Mutating a minibinder against a Gordonia RelE/ParE toxin

The target was a type II toxin-antitoxin system RelE/ParE family toxin from Gordonia.

Target sequence: MLYEDRKLQKLCTDERAMRKKRGDIAAKLRLRVNALRIATNVGELETIDPLGYWHQLHEDHAGEWAGKLSGNYRLLIRPEGEVEPWDAVTVTVTEINDYH

Starting binder sequence: QLLLERIEKLENLIDKLEKVQKRGSSKSALKDALKLYAKFINSLAGDEGGEEDEEDYDEFTLEVLKDMLEKYRKYLERLKRERRRRRRRRRSQ

Predicted structure:
């Protein structure tokens, strides 16, 4: 699993930073990241982590998937390669996005 | 090894969630289901120190729990098929 930048990586992997900077979503962020760690491909996310409501995005984020962090925030990932979700084994965590 | 452990943990989760489902839509029952869910995911990731004081998902209802159980039963079937496939490959080699 890859990260778009080091700030995002620290937020998603350091529980202290996660709780300090984003205590509002920390428990859900931890669950989404752990689901990404245990899933063997993108297709598995919808079944292993049903409360993440993982879904494919369109338009400006075409090719990315979103997992729910709150009513307003999503965790975005990009599957690497031009493959179907069940063949996509490597993802990059790209962003925590506010859908306001 | 990891496959067998995941199957066993998922079977235990499904069993416990089914018992919670029978308790109905009480807030206590639904909160217990959320704790079981969080523990399952975190445990599989090796993040076992994180007992969760997890929050209510505002939208977590008995219907959502039913849908979750259906997804987990399908996931369990997929894991069991993979286990059978690995055993067949081992015998062929």
């Amino acid at each position: 699993m890859l990260y778009e930048d080091r700030k995002l990586q620290k937020l998603c992997t350091d529980e202290r930073a996660m709780r300090k900077k984003r205590g509002d979503i920390a428990a859900k962020l931890r669950l989404r990241v752990n689901a990404l760690r245990i899933a063997t491909n993108v297709g598995e996310l919808e079944t292993i982590d049903p409360l993440g409501y993982w879904h494919q995005l369109h338009e400006d984020h075409a090719g990315e998937w979103a997992g729910k962090l709150s009513g307003n925030y999503r965790l975005l990932i990009r599957p690497e390669g031009e493959v179907e979700p069940w063949d996509a084994v490597t993802v990059t965590v790209t962003e925590i996005n506010d859908y306001h | 090894q990891l496959l067998l452990e995941r199957i066993e943990k998922l079977e235990n989760l499904i069993d416990k969630l089914e018992k919670v489902q029978k308790r109905g839509s009480s807030k206590s029952a639904l909160k217990d289901a959320l704790k079981l869910y969080a523990k399952f995911i975190n445990s599989l990731a090796g993040d076992e120190g994180g007992e969760e004081d997890e929050e209510d998902y505002d939208e977590f209802t008995l219907e959502v729990l039913k849908d979750m159980l259906e997804k987990y039963r399908k996931y369990l079937e997929r894991l069991k098929r993979e286990r059978r496939r690995r055993r067949r490959r081992r015998r062929s080699q």

All structures and binding outcomes here were predicted by computer, not measured.

The first variant carried the binder mutations Y57D and Y75L, and predicted binding was essentially unchanged. In the binder's loop, Tyr57 had rested against target Lys28 and Leu51 and hydrogen-bonded to target Arg32, whereas aspartate made only a salt bridge to that lysine. On binder helix 3, Leu75 kept the tyrosine's contact with target Ile48 but lost its hydrogen bond and packing with target Glu44. The new charge pair may have offset the losses. The starting design remained the parent, meaning the best design so far and the basis for the next variant.

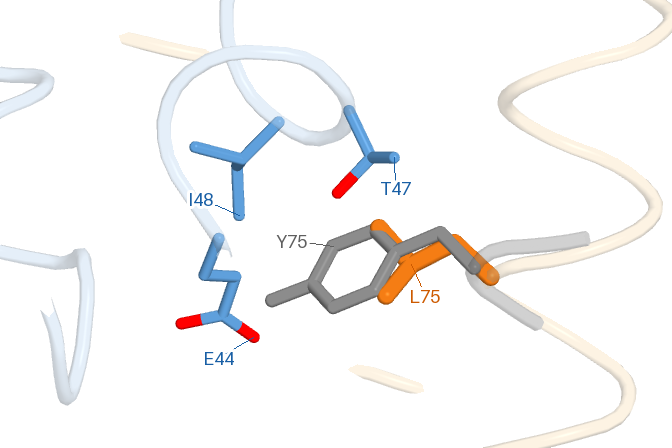
Y75L beside target Glu44, Thr47 and Ile48, with the old side chain in gray, the new one in orange and target residues in blue. Only one of the repeated predictions is pictured each time, with dashes for its possible hydrogen bonds; some don't hold up in repeat predictions, and the text doesn't count them.

Combining Y57D and Y75L with R91A also left predicted binding level with the parent. The first two mutations behaved as before, and binder position 91, late in helix 3, had no lasting target contact as either arginine or alanine. None of the three was kept.

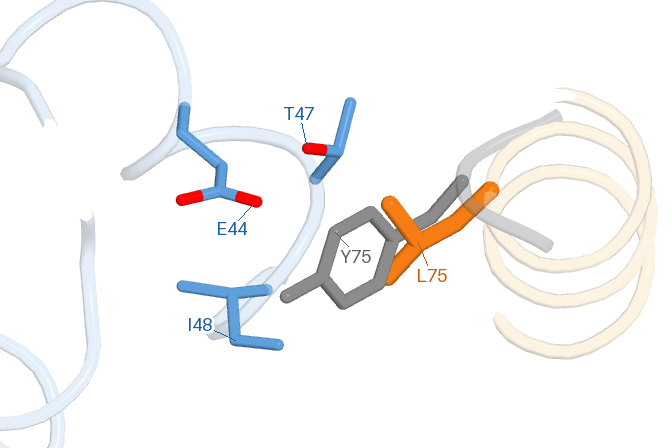
Y75L with target Glu44, Thr47 and Ile48.

Y37Q with E55V gave stronger predicted binding. On binder helix 2, Tyr37 had hydrogen-bonded to target Arg32, Asp49 and the Leu51 backbone while packing along Asp49 to Leu51. Glutamine retained only packing on target Leu51. In the binder's loop, Val55 reached target Leu31, where glutamate had made no steady contact. Binder Ile41 also gained target Ile48, and binder Lys71 gained target Thr47 and Pro50, although some polar links to target Glu44 went. Added nonpolar packing plausibly outweighed the lost hydrogen bonds, but neither mutation was tested alone. This variant became the parent.

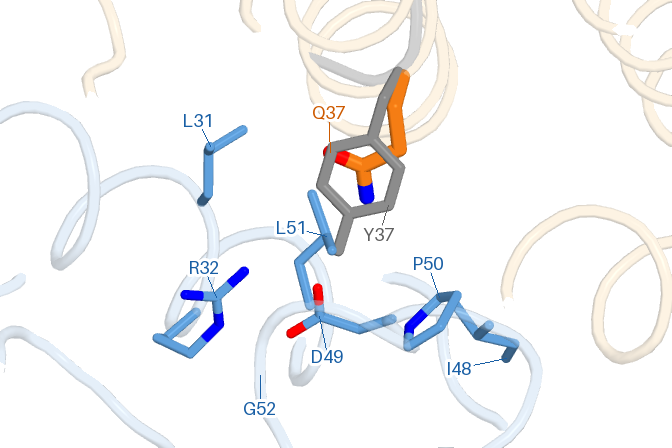
Y37Q among target residues including Arg32, Asp49, Pro50 and Leu51.

With L44Y, D56E and F60P, predicted binding became much weaker. Tyr44 on binder helix 2 still met target Ile38, as leucine had, and the visible losses lay in the loop. Binder Glu56 lacked the aspartate's backbone hydrogen bond to target Lys28, and binder Pro60 lacked the phenylalanine's packing on target Leu51. Binder Val55 also left target Leu31, and binder Tyr57 lost its bond to target Arg32. Proline restricts the backbone and may have helped distort this stretch. The parent stayed.

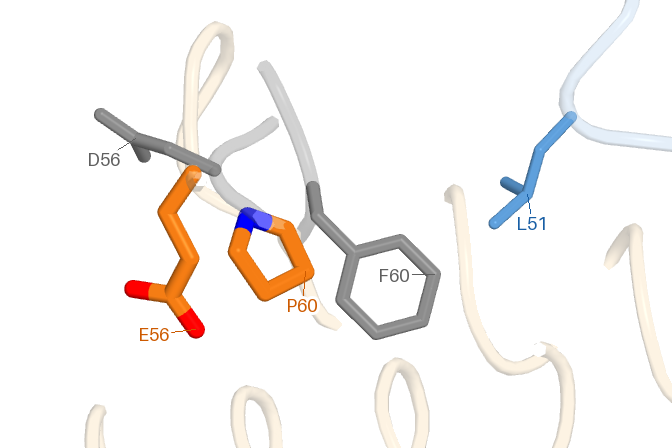
D56E and F60P shown with target Leu51.

The pair E8R and V64K weakened predicted binding sharply and was dropped. In the parent, Glu8 on binder helix 1 had no steady target contact, and Val64 on binder helix 3 only grazed target Leu51 and Tyr53. The variant could not be placed reliably on the target, so there were no new contacts to explain the loss.

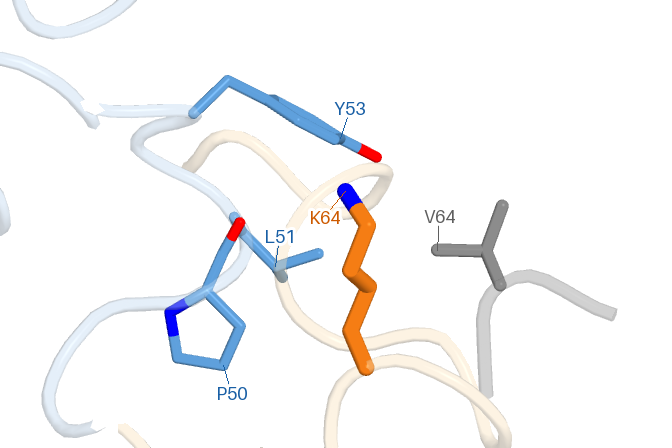
V64K overlaid on the parent's pose, near target Pro50, Leu51 and Tyr53.

Next came E48D, F60Q and R78E, for which predicted binding was weaker. Arg78 on binder helix 3 had formed a salt bridge with target Glu44, hydrogen-bonded to target Thr47 and lain against target Trp86. Glutamate merely brushed the threonine and put negative charge near an acidic partner. In the binder's loop, Gln60 gave up the aromatic contact with target Leu51, and Asp48 lost a faint contact with target Arg30. Either of the larger losses could have mattered, and all three mutations were discarded.

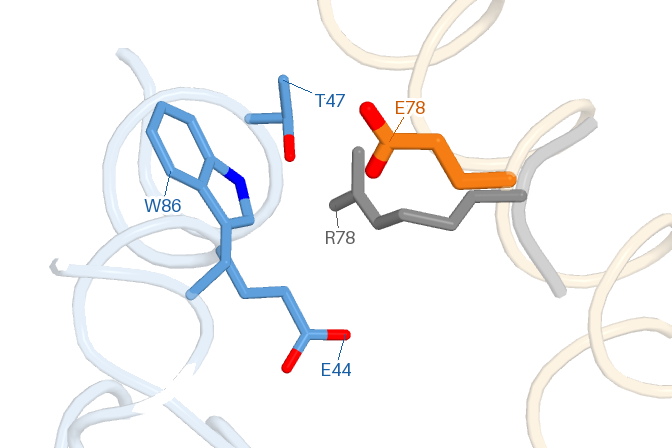
R78E with target Glu44, Thr47 and Trp86.

R6L together with R78E also lowered predicted binding. Arg6 on binder helix 1 had hydrogen-bonded to the backbone of target Ile38, which a leucine side chain cannot do, and binder Glu78 held none of the arginine's contacts. Binder Tyr75 regained its bond to target Glu44, apparently without making up the difference, and the parent was retained. Both variants with R78E thus pointed toward keeping that arginine, though neither isolated it.

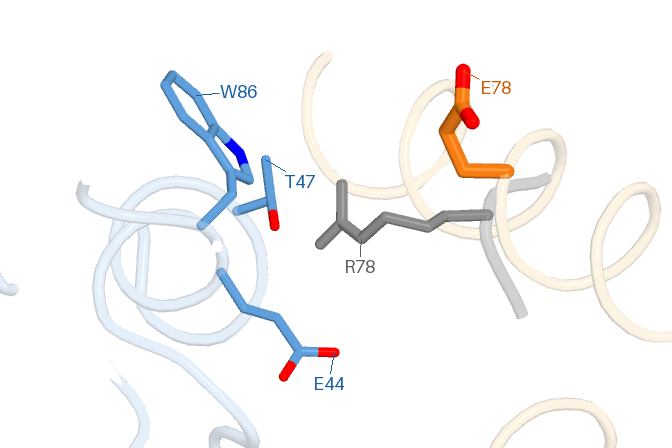
R78E and the target residues Glu44, Thr47 and Trp86.

A variant with L44F, G49R and Y57N was predicted to bind far more weakly and was set aside. Binder Phe44 preserved the contact with target Ile38. In the binder's loop, Arg49 gained packing and a salt bridge with target Glu15, where glycine had only skimmed target Arg30. Binder Asn57, however, lost everything the tyrosine had done with target Lys28, Arg32 and Leu51, and loop backbone bonds to target Arg30 and Lys28 disappeared. Aspartate had been tolerated at position 57 in the starting design, so the cause may have been removing tyrosine without a substitute contact, replacing a flexible glycine, or enlarging residue 44.

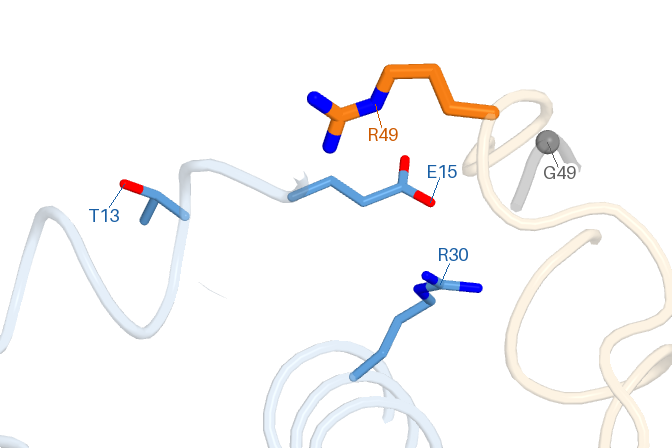
G49R near target Thr13, Glu15 and Arg30.

I41Y, L44Y and D53N produced a large fall in predicted binding and were not kept. In the parent, Ile41 on binder helix 2 had nestled among target Leu31, Asn34 and Ile48, binder Leu44 had covered target Ile38, and binder loop residue Asp53 had paired with target Arg19. No trustworthy bound arrangement emerged for the variant. Two bulky rings might have crowded this helix face, but there were no contacts to confirm it.

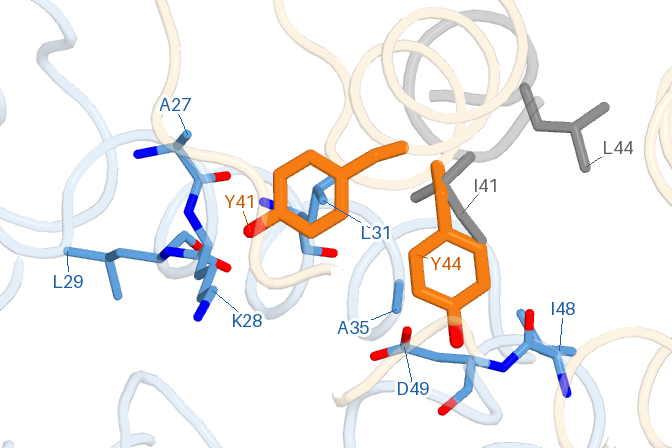
L44Y and I41Y overlaid on the parent's pose, with target residues including Leu31, Ala35 and Ile48.

For E54V plus V64K, predicted binding came out weaker, leaving the parent in place. Binder loop residue Val54 just reached target Ala27, where glutamate had had no steady partner. Binder Lys64 stayed marginally in touch with target Tyr53 but no longer with Leu51. Elsewhere, binder Ile41 lost target Ile48, and binder Gly50 lost its backbone bond to target Arg30.

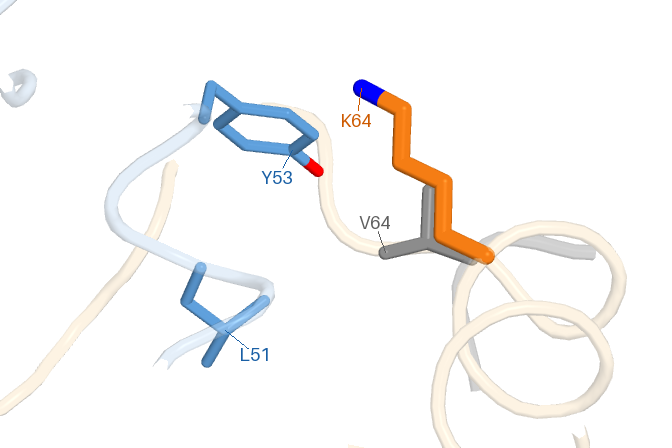
V64K beside target Leu51 and Tyr53.

Pairing V64K with R91A again gave weaker predicted binding, and neither was retained. Binder Lys64 only brushed target Tyr53, binder residue 91 still had no steady contact, and the bond from binder Gly50 to target Arg30 was again missing. Because R91A had seemed harmless earlier, V64K was the likelier cause. A charged side chain may fit poorly near target Leu51, although such light contacts explained little by themselves.

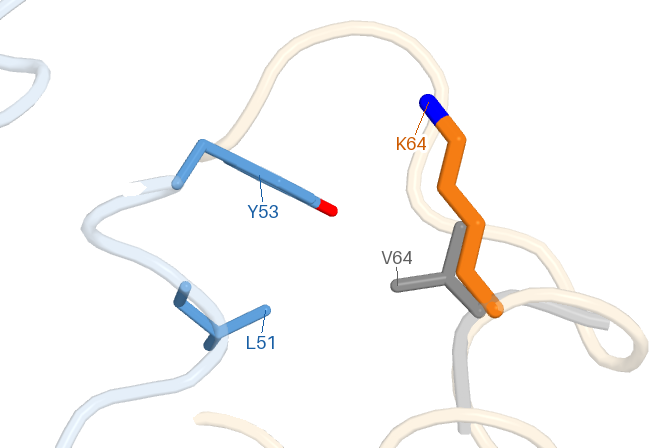
V64K with target Leu51 and Tyr53.

L34F and K74D reduced predicted binding as well. On binder helix 2, Phe34 turned the leucine's glancing contact with target Leu51 into real packing, while Asp74 on binder helix 3 lost the lysine's slight contact with target Thr47. Binder Val55 came off target Leu31, and binder Tyr57 lost its bond to target Arg32. The larger ring may have gained its contact at the loop's expense. The parent was unchanged.

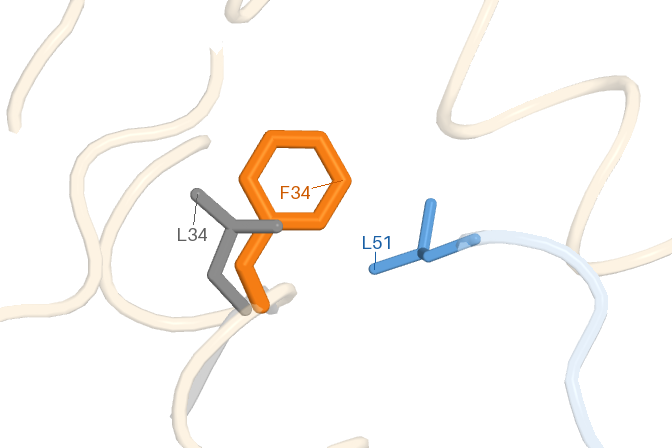
L34F next to target Leu51.

Introducing A45M and D47H made predicted binding much weaker. Met45 on binder helix 2 extended the alanine's contact with target Asn34 to target Arg37 and Ile38. In the binder's loop, however, Asp47 had held target Arg30 through a salt bridge and a backbone hydrogen bond, and had also bonded to target Asn34. Histidine, usually uncharged, kept none of this. Losing that anchor was a plausible cause, though crowding by methionine could not be excluded. Both mutations were dropped.

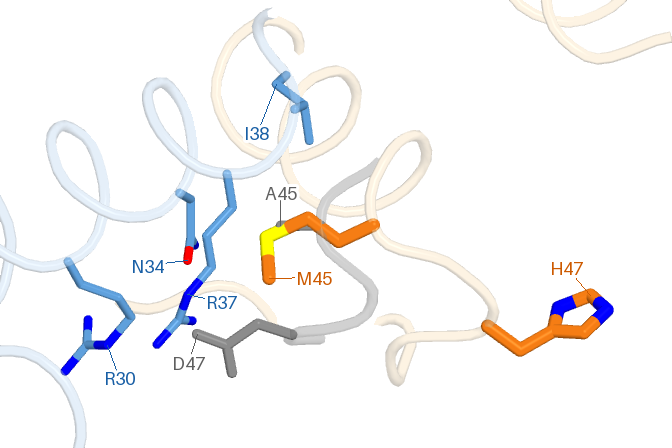
A45M and D47H with target Arg30, Asn34, Arg37 and Ile38.

The combination N42M, D53I and K74Q strengthened predicted binding. On binder helix 2, Met42 exchanged the asparagine's hydrogen bond to target Asn34 for packing against target Arg30 and Leu31. Binder Ile53 exchanged the salt bridge to target Arg19 for contact with target Ala27 and Leu31, while binder Gln74 grazed target Thr47 as lysine had. Binder Ile41 and Ala45 both gained target Ile38, and binder Asp47 lost some contacts but kept its salt bridge. Fuller burial of target Leu31 may explain the gain, though no single mutation could be credited. All three passed into the new parent.

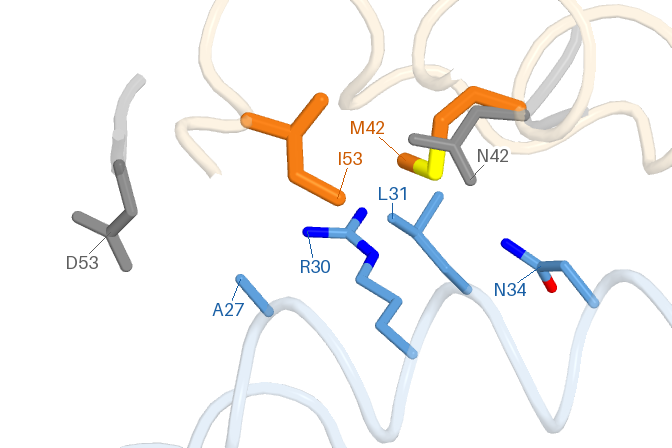
D53I and N42M near target Ala27, Arg30, Leu31 and Asn34, with the earlier binder overlaid on the variant's pose.

L10T with K35Q made no appreciable difference to predicted binding. These positions, on binder helices 1 and 2, had no steady target contact before or after. Binder Arg6 picked up packing on target Ile38, but the parent stood.

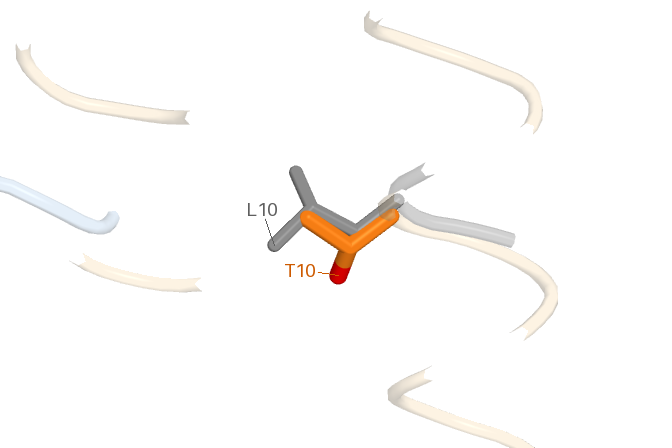
L10T, with no target residue near enough to be drawn.

R6K, I41V and Q74N led to weaker predicted binding. Binder Lys6 kept the bond to the target Ile38 backbone and added a salt bridge with target Glu44. The shorter binder Val41 held target Leu31 and Asn34 and gained Ala35, but no longer reached target Ile38 or Ile48. Binder Asn74 lost the glutamine's light contact with target Thr47, and binder Ala45 and Lys71 also lost packing. Thinner nonpolar contact was a reasonable explanation, and the variant was not adopted.

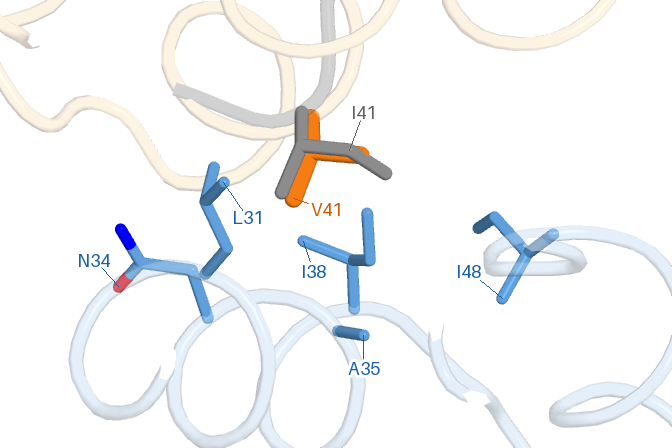
I41V among target Leu31, Asn34, Ala35, Ile38 and Ile48.

The best design overall carried Y37Q, N42M, D53I, E55V and K74Q. Its predicted binding was far stronger than that of the starting design, and its interface was modelled with confidence.

Final binder sequence: QLLLERIEKLENLIDKLEKVQKRGSSKSALKDALKLQAKFIMSLAGDEGGEEIEVDYDEFTLEVLKDMLEKYRQYLERLKRERRRRRRRRRSQ

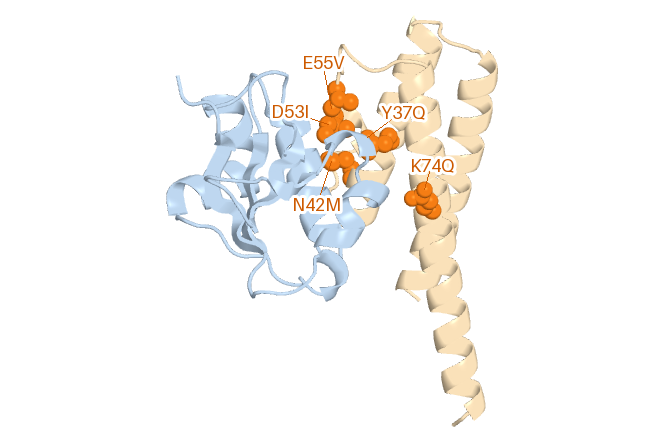
The whole final complex, with the target in pale blue, the binder in pale orange and side chains that differ from the start as orange spheres.

The predictions favored a binder that covered the target's nonpolar patches with side chains of suitable size. Binder Ala38, Ile41, Met42, Ile53 and Val55 gathered around target Leu31 and Ala27, while binder Ile41, Leu44 and Ala45 covered target Ile38. Binder Gln37, Tyr57, Phe60, Met68, Lys71, Tyr72 and Tyr75 lay over the target stretch from Thr47 to Leu51. Around this packing, the favored design placed binder Asp47 against target Arg30 and Asn34, binder Glu59 against target Lys68, and binder Arg78 against target Glu44, with a hydrogen bond donor at binder position 6.

The predictions disfavored variants with aromatic rings at binder positions 34, 41 or 44, valine at 41 or lysine at 64, and those that removed binder Asp47, Phe60 or Arg78. These mutations always came with others, so each warning remained an inference. An extra salt bridge or a larger contact patch did not improve predicted binding by default, especially when the binder's loop lost its existing hold on the target.